The surface this binder covers is a largely hydrophobic stretch of helices, with a phenylalanine at one end, tyrosines at the other, and polar and charged side chains along the rim. It belongs to a target listed as Myosin-3 from Helicobacter pylori, possibly a single domain of that protein.

Target sequence: MEVRGCLNFEFVATTYSAMDLIAYVLSDSKYYLESLYNKASQELKDKKSDKGEKLAELFDLLFEYIKDKKFERLKEPSTYDSTCKSLYPEQNTSQKMQRVVLIGYTYDKKTPPYYTIVDMGS

The binder is a 75-residue miniprotein that lays two long helices across this surface.

Starting design: MSSRELEALDRAMEREERRLRRALREVRRAKRRLAAFGDDFPELRRALDAEEHLLEVLIAGMEFLRELIRARRRQ

Structure prediction before any mutation:
Amino acid sequence: MEVRGCLNFEFVATTYSAMDLIAYVLSDSKYYLESLYNKASQELKDKKSDKGEKLAELFDLLFEYIKDKKFERLKEPSTYDSTCKSLYPEQNTSQKMQRVVLIGYTYDKKTPPYYTIVDMGS
Amino acid sequence: MSSRELEALDRAMEREERRLRRALREVRRAKRRLAAFGDDFPELRRALDAEEHLLEVLIAGMEFLRELIRARRRQ
Repeated sequence: MEVRGCLNFEFVATTYSAMDLIAYVLSDSKYYLESLYNKASQELKDKKSDKGEKLAELFDLLFEYIKDKKFERLKEPSTYDSTCKSLYPEQNTSQKMQRVVLIGYTYDKKTPPYYTIVDMGS
Repeated sequence: MSSRELEALDRAMEREERRLRRALREVRRAKRRLAAFGDDFPELRRALDAEEHLLEVLIAGMEFLRELIRARRRQ
């Protein structure tokens, strides 16, 4: 039986086309990328849904497609620093980070950045 | 961006969302067919799992951006 038919070209072409359209929308307006970041950040707080994780992953995948060079991704932190914001406001930022949830960015080098969101754990 | 341009963009995104949902159904069907072989093709199973996940991510993003575009059209 031909197993390679399970990975047909059309799956890849469809995802590529959708990624191009989303990246086109995001690259045409600082507003749309900021809106995606804000929505992902908001949804990540919802423990009952994986929507925030999906939107954060989308942000990661498509940031490479952004043509406006004023968008710059922050460096992934190894420790909690001034570029970070905890996922939940009650978390202790002096303890070891459990995971980086959404790497932040700057537009036109402006401060403060769109913060990197980190889960500090319980 | 004009209301006509936003409507054209929303229609384009709607078409892509329908294509993504069709692709997701096909990936899920392929995963069911692959299950008949047990663990004989683990790399292929992982590839199909990854594609399913990517499609779910893109659909979530498309839904959000379309709602944002429609909200701007109402302004």

All structures and outcomes here are computed rather than measured, so real binding may differ. Each mutant is built on and compared with the incumbent, the best design so far.

## E51Q

Following E51Q, the binder's predicted affinity for the target increases over that of the starting design. Position 51, in the binder's second helix, rests against target F11. Glutamine keeps that contact and adds a hydrogen bond to the backbone of target C6, while binder L65 picks up target V25. A neutral amide probably sits more comfortably than a negative charge beside an aromatic ring, and it can donate hydrogen bonds. The swap is carried forward.

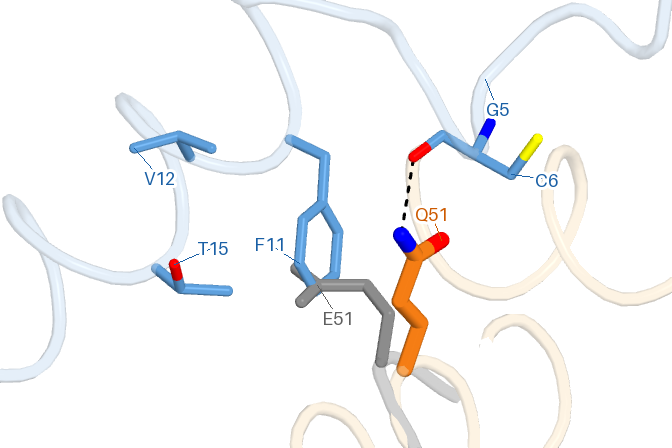
The E51Q swap, with the old side chain in gray, the new one in orange, and target residues including C6 and F11 in blue. Throughout, dashed lines are the polar contacts of just the one model drawn; the text goes by what most predictions agree on, which may be fewer bonds.

## E26K+R33Y

The E26K+R33Y mutant is predicted to underperform the incumbent in binding. Neither original residue, both in the binder's first helix, makes a steady target contact, yet the mutant cannot be placed on the target with confidence. The contacts do not explain this result.

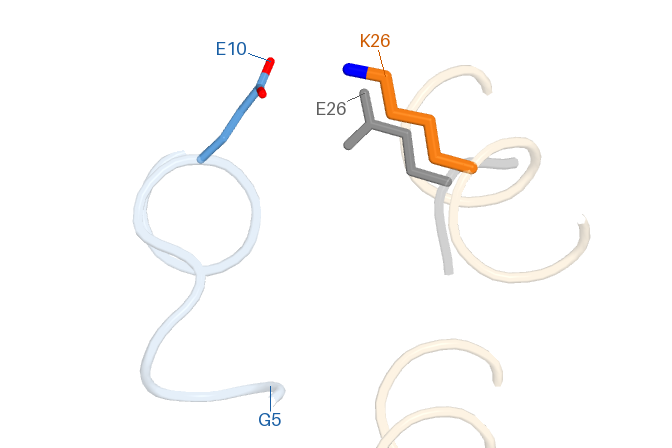
The E26K swap, shown with target G5 and E10.

## H53M

Modelled engagement of the target intensifies greatly with H53M. The histidine, in the binder's second helix, lies against target E57 and hydrogen bonds to it. Methionine leans on target K54 instead. Lysine has a long hydrocarbon stem beneath its charged tip, and a flexible nonpolar partner may gain more from that stem than histidine gains from a hydrogen bond in competition with water. This mutant becomes the incumbent.

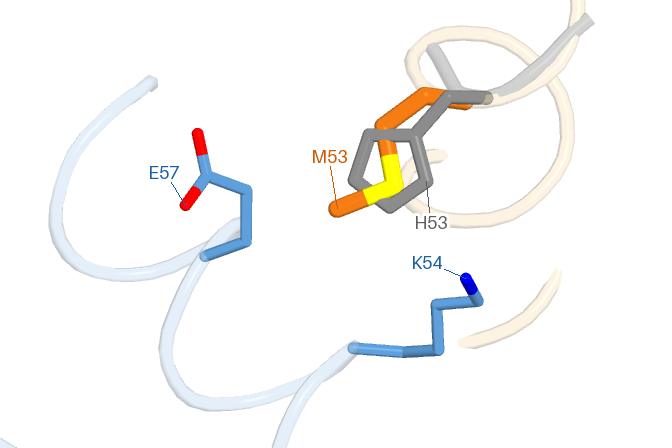
The H53M swap beside target K54 and E57.

## L58K

The predicted binding outlook for L58K is strongly negative. Binder L58, midway along the second helix, nestles against target T15 and M19. With lysine there, no reliable binding arrangement emerges. The likely cause is the cost of taking a charge out of water and pushing it into a mostly nonpolar site.

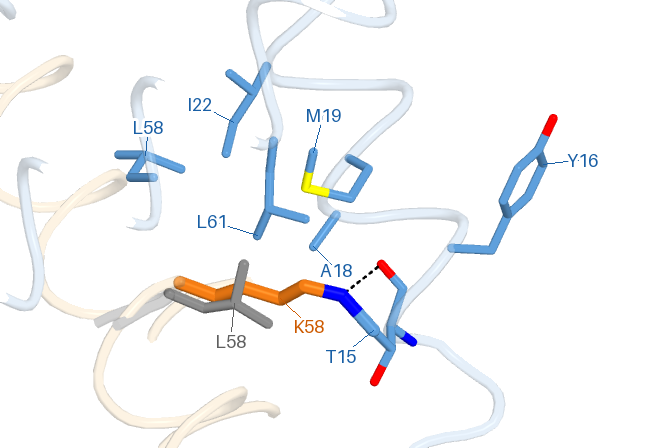
The L58K swap among target residues including T15, A18 and M19.

## M1L

With M1L, the complex is expected to form far less readily. The methionine, in the loop at the binder's N-terminus, touches target D28, whereas leucine finds no lasting partner. One lost contact at a chain end is a thin explanation for so large a drop, and the cause remains unclear.

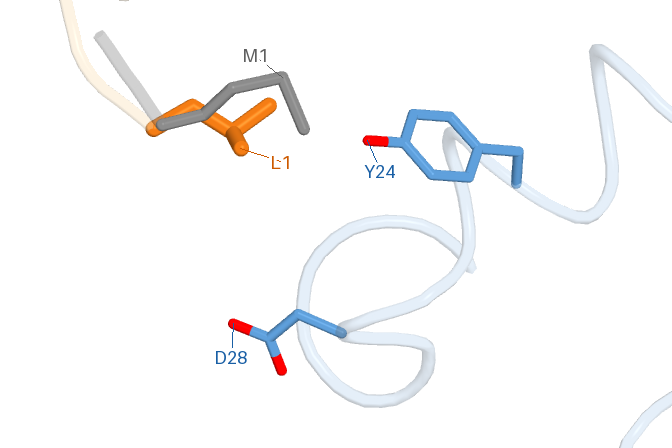
The M1L swap, shown with target Y24 and D28.

## A60F+L65W

The A60F+L65W mutant is one to drop, with far worse predicted binding. In the binder's second helix, A60 only grazes target K54 and L55, while binder L65 fits against target I22, V25 and L26. With both enlarged, the binder's placement becomes uncertain. The aromatic rings may overcrowd the interface, though neither swap can be blamed individually.

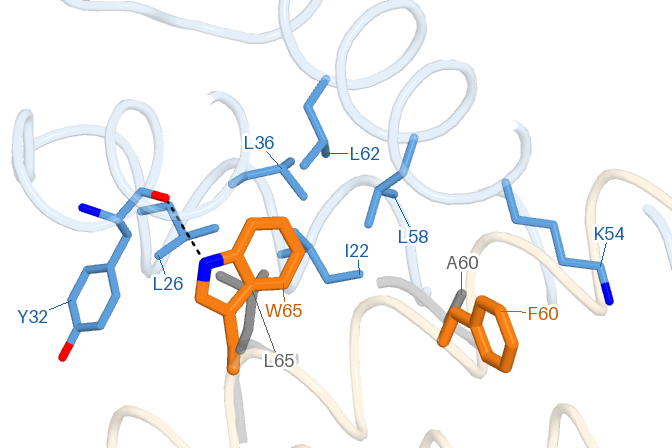
The A60F+L65W swaps, with target residues including I22, L26, Y32 and K54.

## M13A

Following M13A, predicted affinity stays about level with the incumbent's. M13, in the binder's first helix, covers target L21 and V25, while alanine scarcely reaches L21. Other contacts shift: binder A12 and L65 gain target L21, and binder R72 gains target Y32, while binder L65 and L68 lose target L26 and S35 respectively. This repacking may make up for the missing bulk. With no clear gain, the methionine stays.

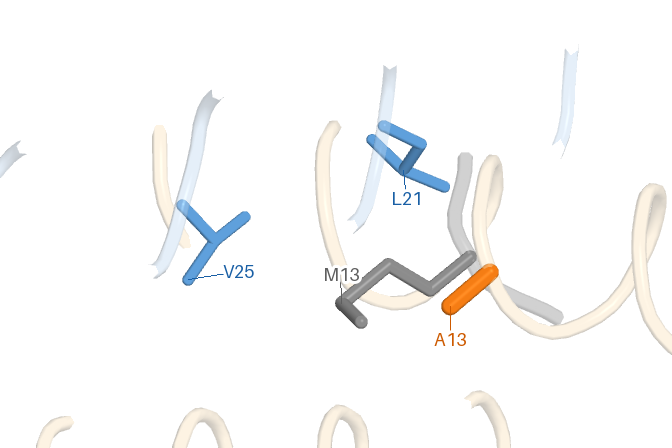
The M13A swap next to target L21 and V25.

## V57N

In computed binding, the V57N mutant underperforms the incumbent by a wide margin. From the binder's second helix, V57 presses against target K54, E57 and L58. Asparagine is similar in size but polar, and the mutant has no dependable docked position. The site seems to call for a nonpolar group between the target's leucine and the stems of its charged neighbours.

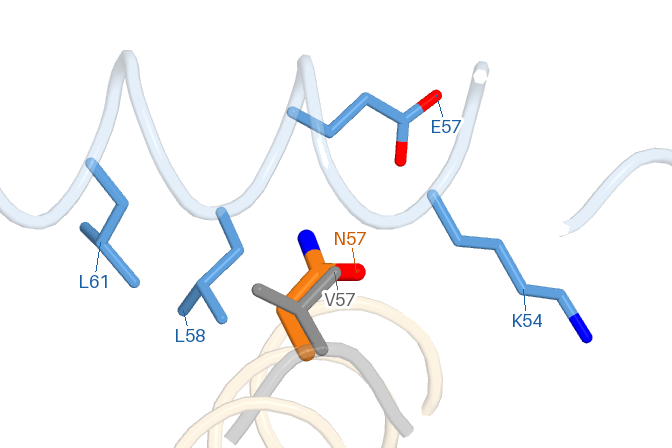
The V57N swap amid target K54, E57, L58 and L61.

## L9F

Predicted engagement of the target wanes sharply with L9F. Leucine, early in the binder's first helix, spans target Y24 and V25, but phenylalanine keeps only Y24. Binder M1 also loses target D28, although binder M62 gains target L21. Both side chains are hydrophobic, so shape is the likely issue: a flat ring may not settle where a branched leucine does.

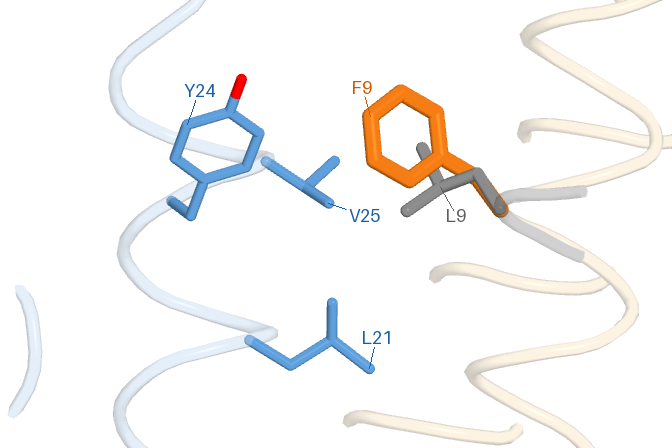
The L9F swap, shown with target L21, Y24 and V25.

## L58V+L65M

For L58V+L65M, the modelled binding outlook is strongly negative. At binder position 58, valine holds on to target M19 but loses T15. Two turns along the second helix, methionine touches the same target residues as L65 does: I22, V25 and L26. Valine's shorter reach and weaker preference for helices make it a suspect, but the paired swaps leave that unproven.

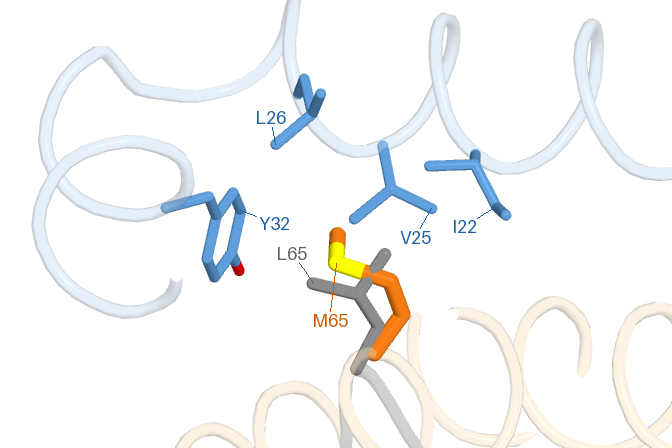
The L65M swap, with target I22, V25, L26 and Y32.

## A12V+E16P

With A12V+E16P, the complex is predicted to form much less readily. In the binder's first helix, A12 brushes target L21, and valine makes no steady contact. Binder E16 hydrogen bonds to target S17 and lies against S17 and L21, while proline merely skims L21. Binder M1, L9 and M62 also lose target D28, Y24 and A18 respectively. Proline lacks the backbone NH that a helix relies on, so distortion could explain these scattered losses, though valine may contribute.

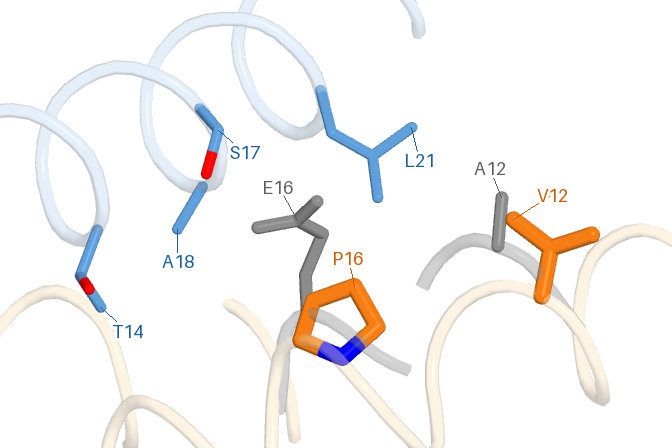
The A12V+E16P swaps opposite target T14, S17, A18 and L21.

## L20S+Q51V

The L20S+Q51V mutant is a discard, expected to bind far worse. Binder L20, in the first helix, covers target A18, and binder Q51, in the second, meets target F11. After the swaps, no convincing complex emerges. Serine plausibly leaves a nonpolar patch uncovered, and valine gives up glutamine's reach and amide, but their effects cannot be separated.

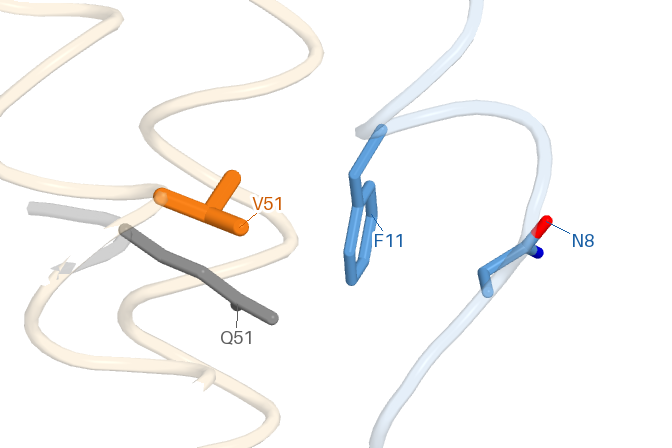
The Q51V swap near target N8 and F11.

## M53Q

Following M53Q, predicted affinity decreases relative to the incumbent. Glutamine leaves methionine's partner, target K54, to touch and hydrogen bond with target E57, much as the original histidine does. Elsewhere, binder L44 gains target V3 and binder M1 loses target D28. Both polar residues tried at this second-helix position trail methionine, which suggests that nonpolar contact with the lysine is worth more than the hydrogen bond.

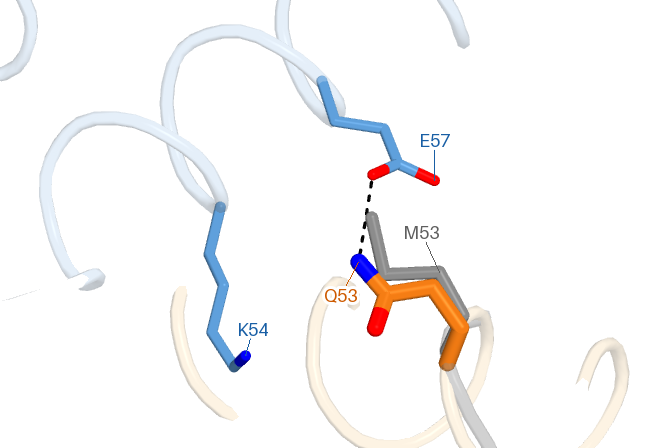
The M53Q swap beside target K54 and E57.

## M1R+I69V

The M1R+I69V mutant outperforms the incumbent in predicted binding. At the binder's N-terminus, arginine gives up methionine's contact with target D28 and finds no steady replacement. Late in the second helix, binder I69 touches target V25, whereas valine meets target Y32. That repacking may help, but neither swap is tested alone. Since M1L also loses target D28 and fares very differently, that contact cannot account for both results. Both swaps are carried forward.

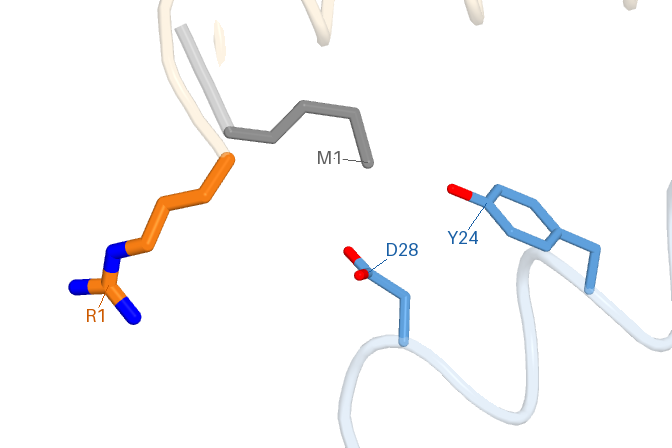
The M1R swap, shown with target Y24 and D28.

## A23L

Computed engagement of the target wanes steeply with A23L. Alanine, in the binder's first helix, makes only glancing contact with target T14, and leucine does no more. Binder R19 gains a hydrogen bond to the backbone of that threonine. The extra bulk may disturb how the helix sits, but the contacts offer no clear explanation.

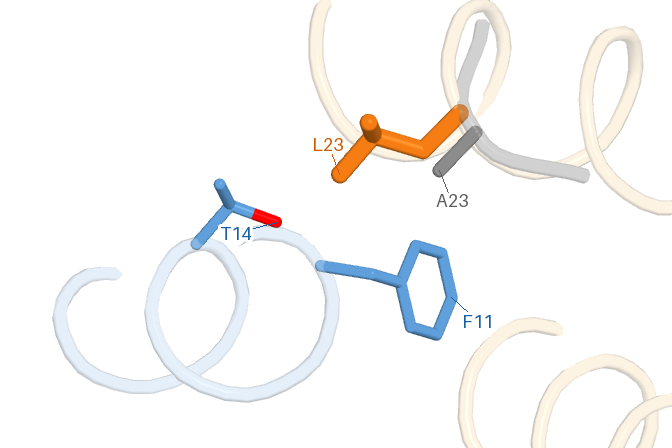
The A23L swap near target F11 and T14.

## E16M

The predicted binding outlook for E16M is strongly negative. From the binder's first helix, methionine keeps glutamate's contacts with target S17 and L21 and adds A18, but the hydrogen bond to S17 disappears. Methionine is comfortable in helices, so the loss of that bond or of the negative charge is the likelier cause. Extra nonpolar contact apparently cannot replace the polar group here.

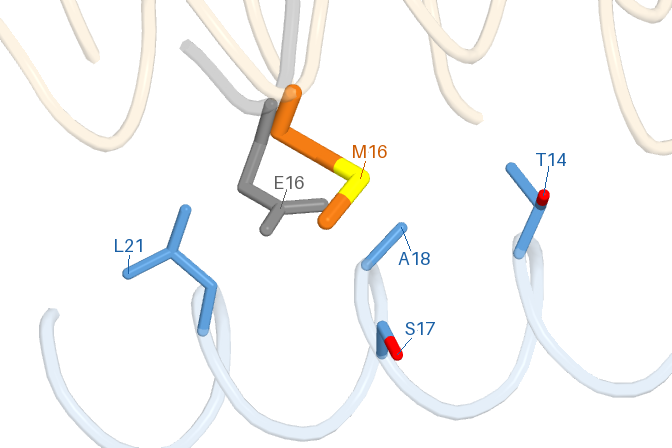
The E16M swap opposite target T14, S17, A18 and L21.

## What this target wants

The best design overall is M1R+E51Q+H53M+I69V. It has a confidently modelled interface and is predicted to bind far better than the starting design.

Final design: RSSRELEALDRAMEREERRLRRALREVRRAKRRLAAFGDDFPELRRALDAQEMLLEVLIAGMEFLRELVRARRRQ

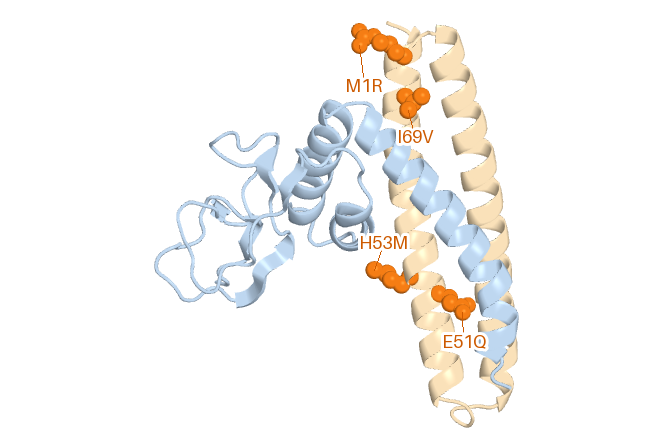
The whole final complex, with the target in pale blue, the binder in pale orange, and the side chains changed by M1R+E51Q+H53M+I69V as orange spheres.

The predictions favor a closely fitted nonpolar face on the binder's second helix: V57 against target K54, E57 and L58, binder L58 against target T15 and M19, and binder L65 against target I22, L26 and Y32. On the first helix, L9 covers target Y24 and V25, and binder L20 covers target A18, while binder M13 can shrink to alanine at little cost. The evidence for binder L20 and L65 comes only from paired swaps, as does that for R1 and V69. Binder L54, M62, F64 and L68 extend the face, and binder E56 and R72 form salt bridges with target K54 and D28, though none of these is varied.

Around that face, the preferred chemistry depends on the site. The predictions favor methionine at binder position 53 beside target K54, neutral glutamine at 51 beside target F11, and glutamate at 16, hydrogen bonded to target S17. They disfavor asparagine or lysine in place of the nonpolar residues at binder positions 57 and 58, and added bulk at 9 or 23. Paired swaps also caution against large rings at 60 and 65, and against proline within a contacting helix.